Biochemist: This site on a PIN domain protein from the Bacteroidota/Chlorobiota group poses a mixed chemical problem. Its helices display hydrophobic side chains among lysines, an arginine and glutamines, so a binder has to cover a greasy surface while accommodating charged and polar neighbors. The starting design is a 90-residue minibinder.

The target is: MKLIDSNIIIYSALQQHAYLRNIFKEDDTFVSEISLLEVLGFGSITDKQEKYFNAVFQMLNKIPVSSEIILNGILLRKKYKLSVGDSIIASSALTLDLELLTNNVSDFKKIDLIKISNPLKL

The starting binder is: SGKVKVSKRDKELMIEVLRLFAKYLKRRRGRVSADEAEAFVNSYESQFSPKAFRTLTFLLFALYFDNQDDYESISDDLIDDMVNNFVEVQ

How should I read the comparisons?

Structural biologist: Every structure and outcome here comes from a predictive model, and real binding may differ. Each variant is compared with the parent sequence, meaning the best design up to that point.

Biochemist: Binder E38, in helix 2, lies against target K51 and forms a salt bridge with it. What does E38L do?

Structural biologist: It scores below the parent sequence. Leucine still touches K51 but cannot pair with its charge, and binder A34 loses contact with that lysine too. The carboxylate probably supplies something that nonpolar contact cannot replace, and E38 stays.

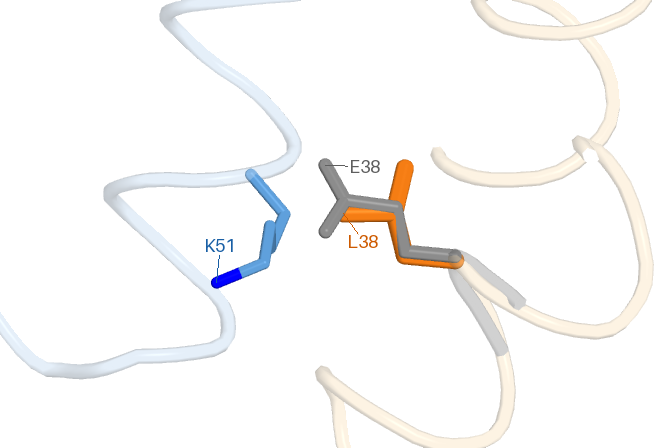
E38L beside target K51, with the old side chain gray, the new one orange and target residues blue. The close-ups each come from a single predicted structure, whose polar contacts are dashed; some don't hold up in repeat predictions, and the text doesn't count them.

Biochemist: Binder F58, in helix 3, sits among target R21, F24, Y52, A55, V56 and M59. How does F58Y fare?

Structural biologist: It scores about the same, so F58 remains. Tyrosine keeps F24, A55, V56 and M59 but loses R21 and Y52, while binder F86 picks up target F24. The patch seems to accept either aromatic ring.

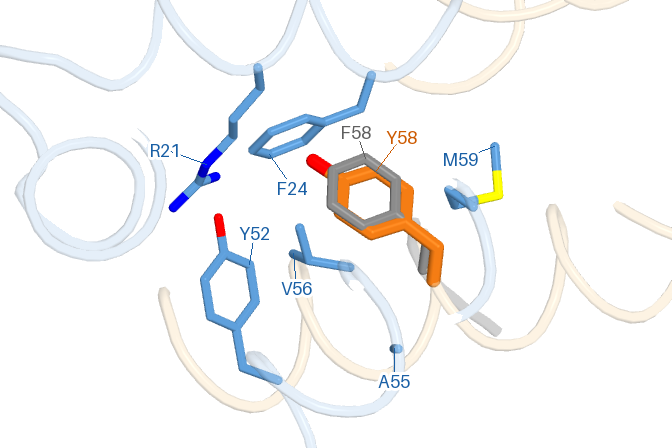
F58Y among target R21, F24, Y52, A55, V56 and M59.

Biochemist: What about N67L? That asparagine, also in binder helix 3, has no consistent contact with the target.

Structural biologist: This variant scores above the parent sequence and replaces it. Leucine has no lasting target contact either, and binder A34 loses target K48 and K51, while binder Q68 loses K48. The contacts don't explain the gain, though leucine favors helices more than asparagine does and may steady this one.

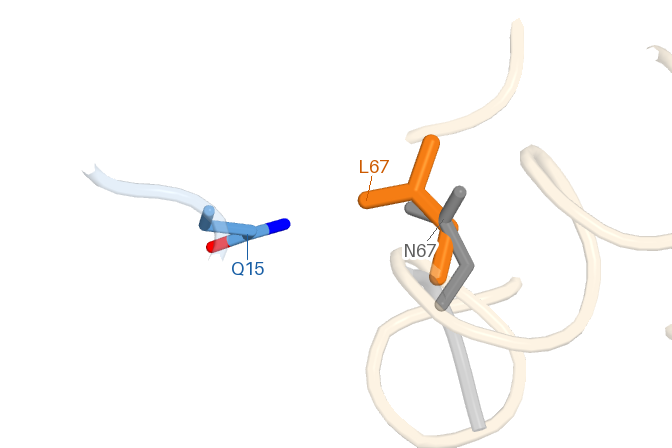
N67L with target Q15 nearby.

Biochemist: Binder D77, in helix 4, has no regular partner on the target. What happens with D77Y?

Structural biologist: The score is essentially unchanged. Tyrosine doesn't engage the target either, which may be why the swap matters little. It is not carried forward.

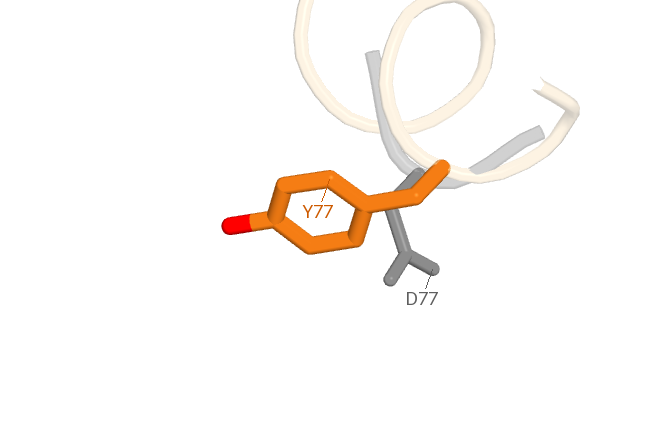
D77Y, with no target residue close enough to be drawn.

Biochemist: Binder V4, in strand 1, touches target K25, and binder A34, in helix 2, touches target D47. What comes of V4W/A34V?

Structural biologist: The pair scores far below the parent sequence. Tryptophan reaches target K25 and M59 and hydrogen-bonds to the backbone of target F24, while valine meets D47, K48 and K51. However, binder D35 loses its salt bridge to K51, and binder F58 loses target Y52. Extra bulk may disturb the existing fit, although neither substitution can be blamed alone.

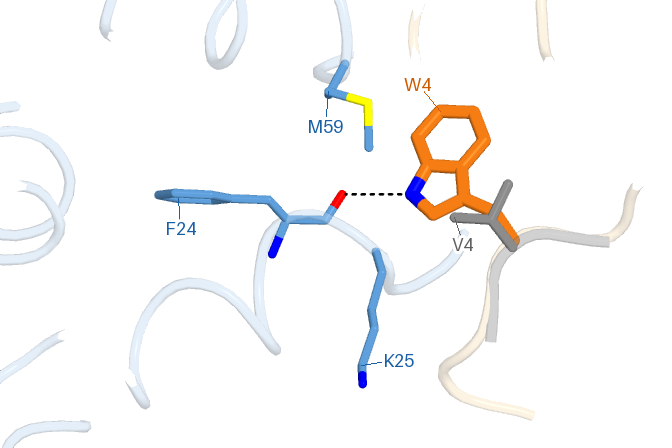
V4W beside target F24, K25 and M59.

Biochemist: And Y24E/F61M? Binder Y24, in helix 1, makes no persistent target contact, while binder F61, in helix 3, rests against target K51.

Structural biologist: Together they score above the parent sequence, and both are kept alongside N67L. The glutamate has no regular target partner. Methionine retains K51 and adds target A55, and binder F65 now reaches target Y52. A flexible side chain may let helix 3 settle more comfortably, but the two contributions aren't separated.

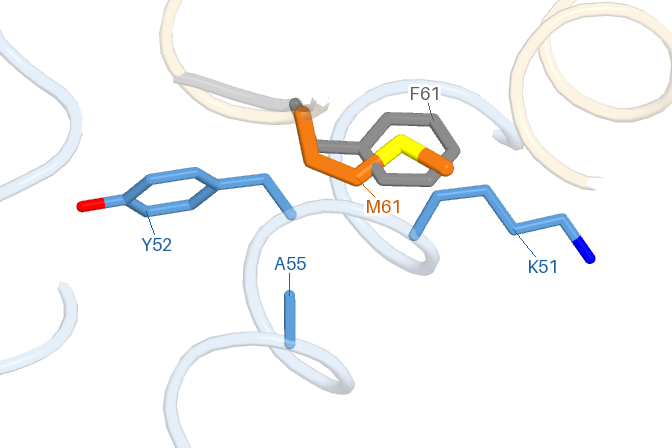
F61M with target K51, Y52 and A55.

Biochemist: Binder A34 still lies against target D47. How does A34K compare?

Structural biologist: It scores far below the parent sequence, and the model cannot place the binder reliably, so there are no new contacts to interpret. Lysine might seem a partner for D47, but target K48 and K51 are close by. Crowding or charge repulsion could be responsible.

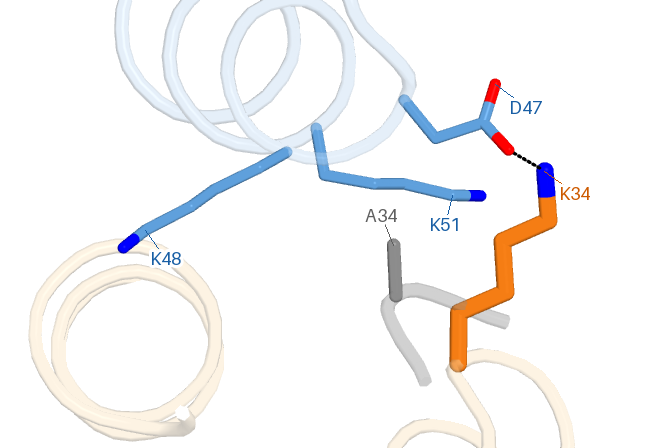
A34K near target D47, K48 and K51.

Biochemist: What does F58V do, given that binder F58 touches target R21, F24, Y52, A55, V56 and M59?

Structural biologist: That variant falls far below the parent sequence. Valine reaches only A55 and M59, and binder F65 loses target Y52. Since tyrosine is tolerated, this position appears to need the reach of a large ring, beyond simply being hydrophobic.

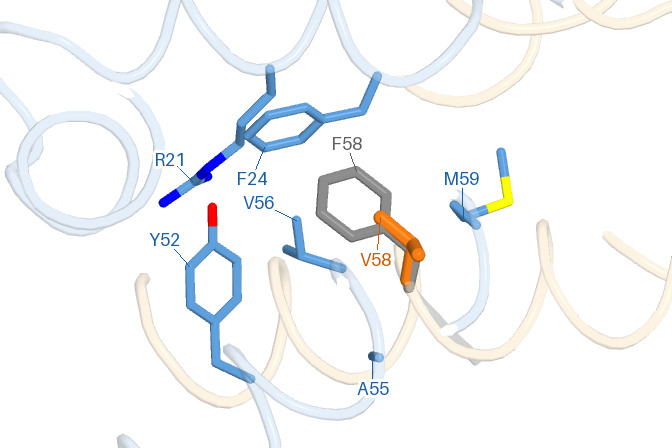
F58V among target R21, F24, Y52, A55, V56 and M59.

Biochemist: Further along helix 3, binder F65 contacts target A13, K48, Q49 and Y52. What about F65I?

Structural biologist: It scores above the parent sequence and is carried forward. Isoleucine gives up A13 but holds K48, Q49 and Y52, and binder M61 gains contact with Y52. A compact, branched side chain probably fits this spot better and lets its neighbor approach the tyrosine.

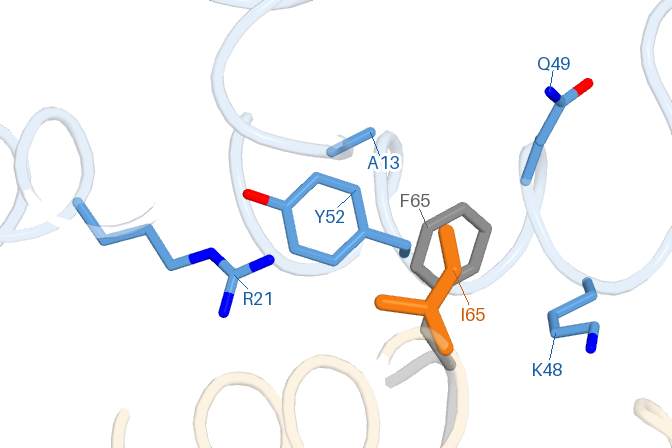
F65I with target A13, R21, K48, Q49 and Y52.

Biochemist: Binder D66, in helix 3, touches target Q15 and forms a salt bridge with target R21, while binder A34 meets target D47. How does A34Q/D66E do?

Structural biologist: It scores far below the parent sequence, with no trustworthy arrangement of the complex. Both side chains grow longer, and either could be at fault. The result is consistent with limited room at binder position 34, without establishing it.

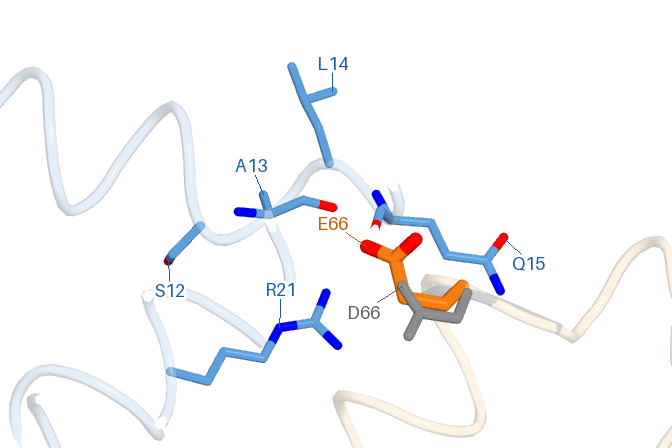
D66E, with the variant laid onto the parent sequence's pose, near target S12, A13, L14, Q15 and R21.

Biochemist: In the parent sequence, binder A62 in helix 3 touches target R21. What follows from A62M?

Structural biologist: The two score about level, so alanine stays. Methionine also touches R21. Binder F86 gains R21 but loses target M59, and binder I65 loses target Q49, so the larger residue seems to redistribute contacts without a net benefit.

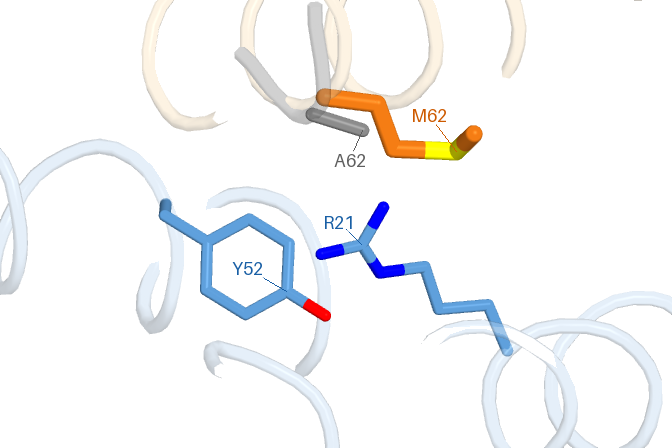
A62M beside target R21 and Y52.

Biochemist: Binder R54, early in helix 3, lies against target Q58. And R54M?

Structural biologist: Methionine scores below arginine, although it still meets Q58. The contacts don't account for the difference. Arginine's charge or polar tip may suit this position, and it is retained.

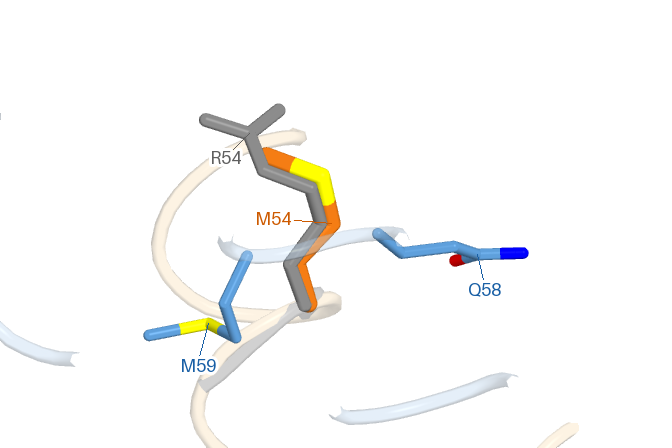
R54M with target Q58 and M59.

Biochemist: Binder I65 contacts target K48, Q49 and Y52. What is the effect of I65V?

Structural biologist: There is no appreciable change in score, and I65 stays. Valine keeps K48 and Y52 while losing Q49. That suggests either branched residue serves here and the Q49 contact is dispensable.

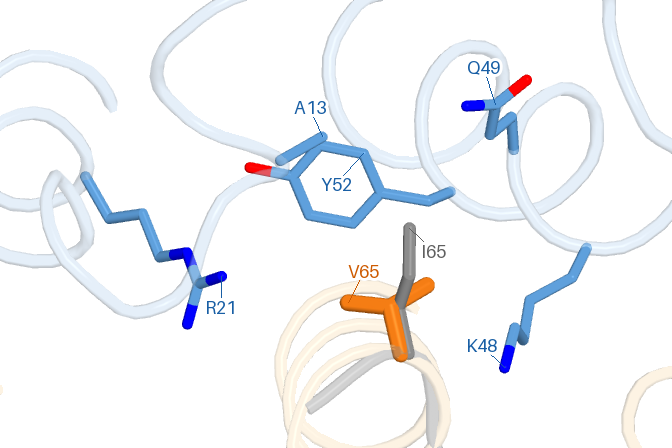
I65V with target A13, R21, K48, Q49 and Y52.

Biochemist: Binder D66 touches target Q15 and pairs with target R21, and binder F86, in helix 4, lies against target K25 and M59. What does D66T/F86Y do?

Structural biologist: It scores far below the parent sequence. Threonine keeps Q15 but loses the salt bridge, tyrosine retains K25 and M59, and binder V4 loses K25. The missing charge is a plausible cause, though the added hydroxyl at position 86 could also matter.

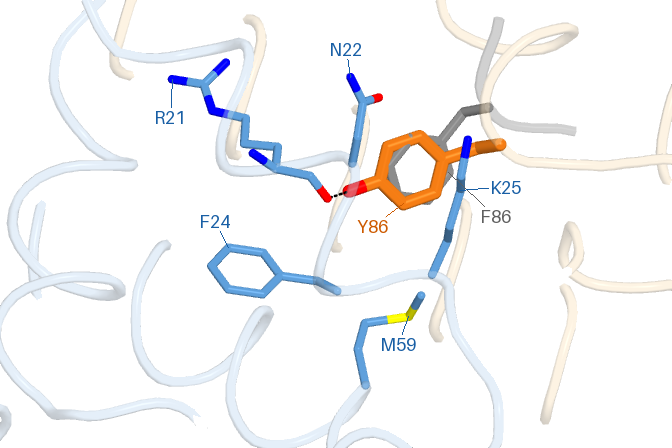
F86Y among target R21, N22, F24, K25 and M59.

Biochemist: S1I/Q68Y changes two binder loop residues. S1 only grazes target N22, K25 and E26, and Q68 now hydrogen-bonds to target K48. How does it compare?

Structural biologist: It scores on a par with the parent sequence, and neither substitution is kept. Isoleucine finds no stable contact, and tyrosine leans on K48 in place of the hydrogen bond. Binder A34 gains contact with K48 while binder I65 loses it. These positions may be tolerant, or the effects may offset each other.

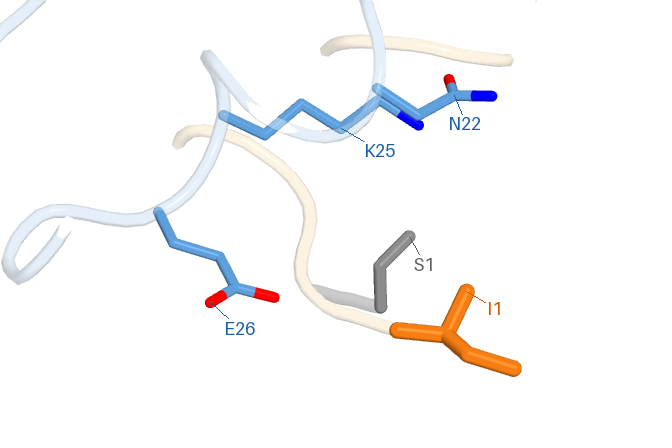
S1I near target N22, K25 and E26.

Biochemist: What about D66E/F86Q, again starting from binder D66 against target Q15 and R21, and binder F86 against target K25 and M59?

Structural biologist: This combination scores far below the parent sequence. Glutamate preserves both the Q15 contact and the salt bridge, but glutamine keeps only K25, and binder F58 loses target A55. Uncovering M59 may be costly, or the longer acid may shift the helix. The pair cannot distinguish these explanations.

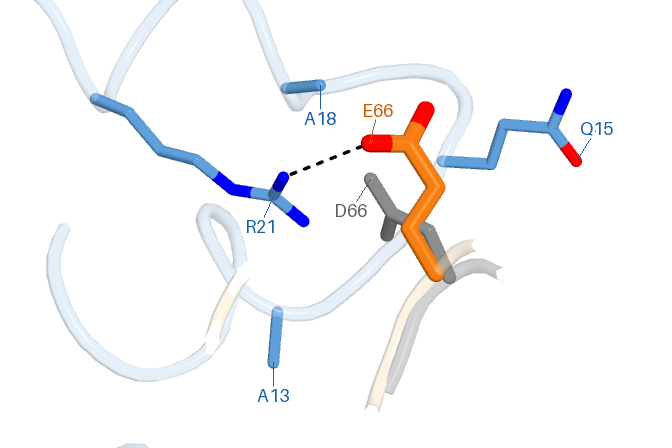
D66E with target A13, Q15, A18 and R21.

Biochemist: And D66Q alone, replacing the aspartate that meets target Q15 and R21?

Structural biologist: It scores far below the parent sequence. Glutamine still touches Q15, but the salt bridge is gone. This isolates position 66 and suggests that aspartate's charge matters, perhaps together with its short length.

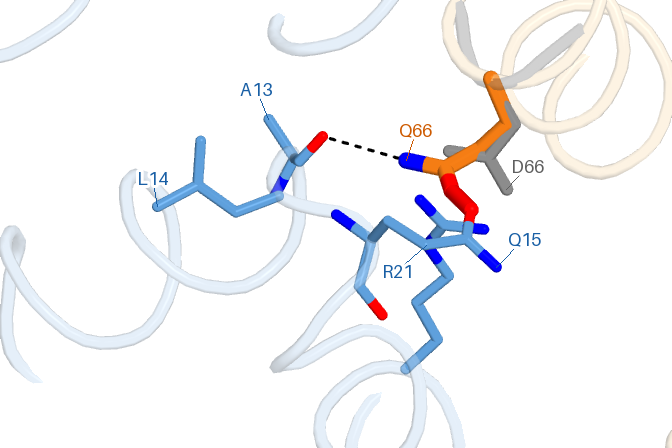
D66Q with target A13, L14, Q15 and R21.

Biochemist: Which design ranks highest overall?

Structural biologist: The one carrying Y24E/F61M/F65I/N67L. It scores far above the starting design, and its interface is predicted with confidence.

Its sequence is: SGKVKVSKRDKELMIEVLRLFAKELKRRRGRVSADEAEAFVNSYESQFSPKAFRTLTFLLMALYIDLQDDYESISDDLIDDMVNNFVEVQ

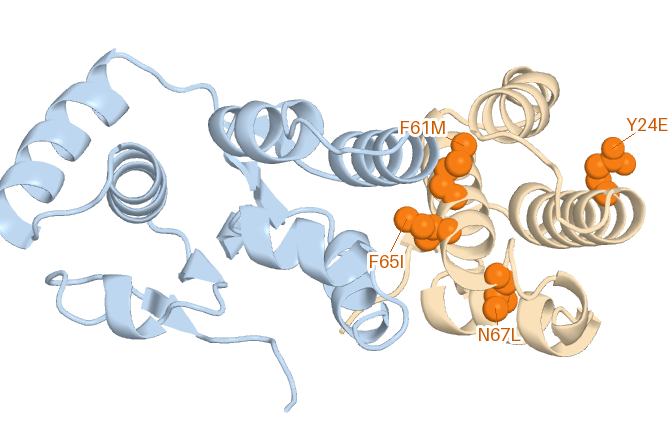
The whole final complex, with the target pale blue, the binder pale orange and the side chains that differ from the start as orange spheres.

Biochemist: So what does this target want from a binder?

Structural biologist: The predictions favor an interface built around binder helix 3. Position 58 takes a large aromatic ring over target F24, A55, V56 and M59, and position 65 takes isoleucine or valine against target K48 and Y52. Methionine at 61 fits between them, though its benefit is seen only together with Y24E. Leucine at 67 is favored without a steady target contact. From helix 4, binder F86 covers target K25 and M59, and binder N85 hydrogen-bonds to target N22 and K25.

Around that center, the predictions favor acids facing the target's basic residues, with binder D66 opposite R21 and binder D35 and E38 opposite K51. They also prefer arginine to methionine at binder position 54. They disfavor neutralizing E38 or D66 and shrinking F58 to valine. Every variant that enlarges A34 or replaces F86 scores far below its parent sequence, mostly in paired substitutions, so alanine and phenylalanine are the safer predicted choices there.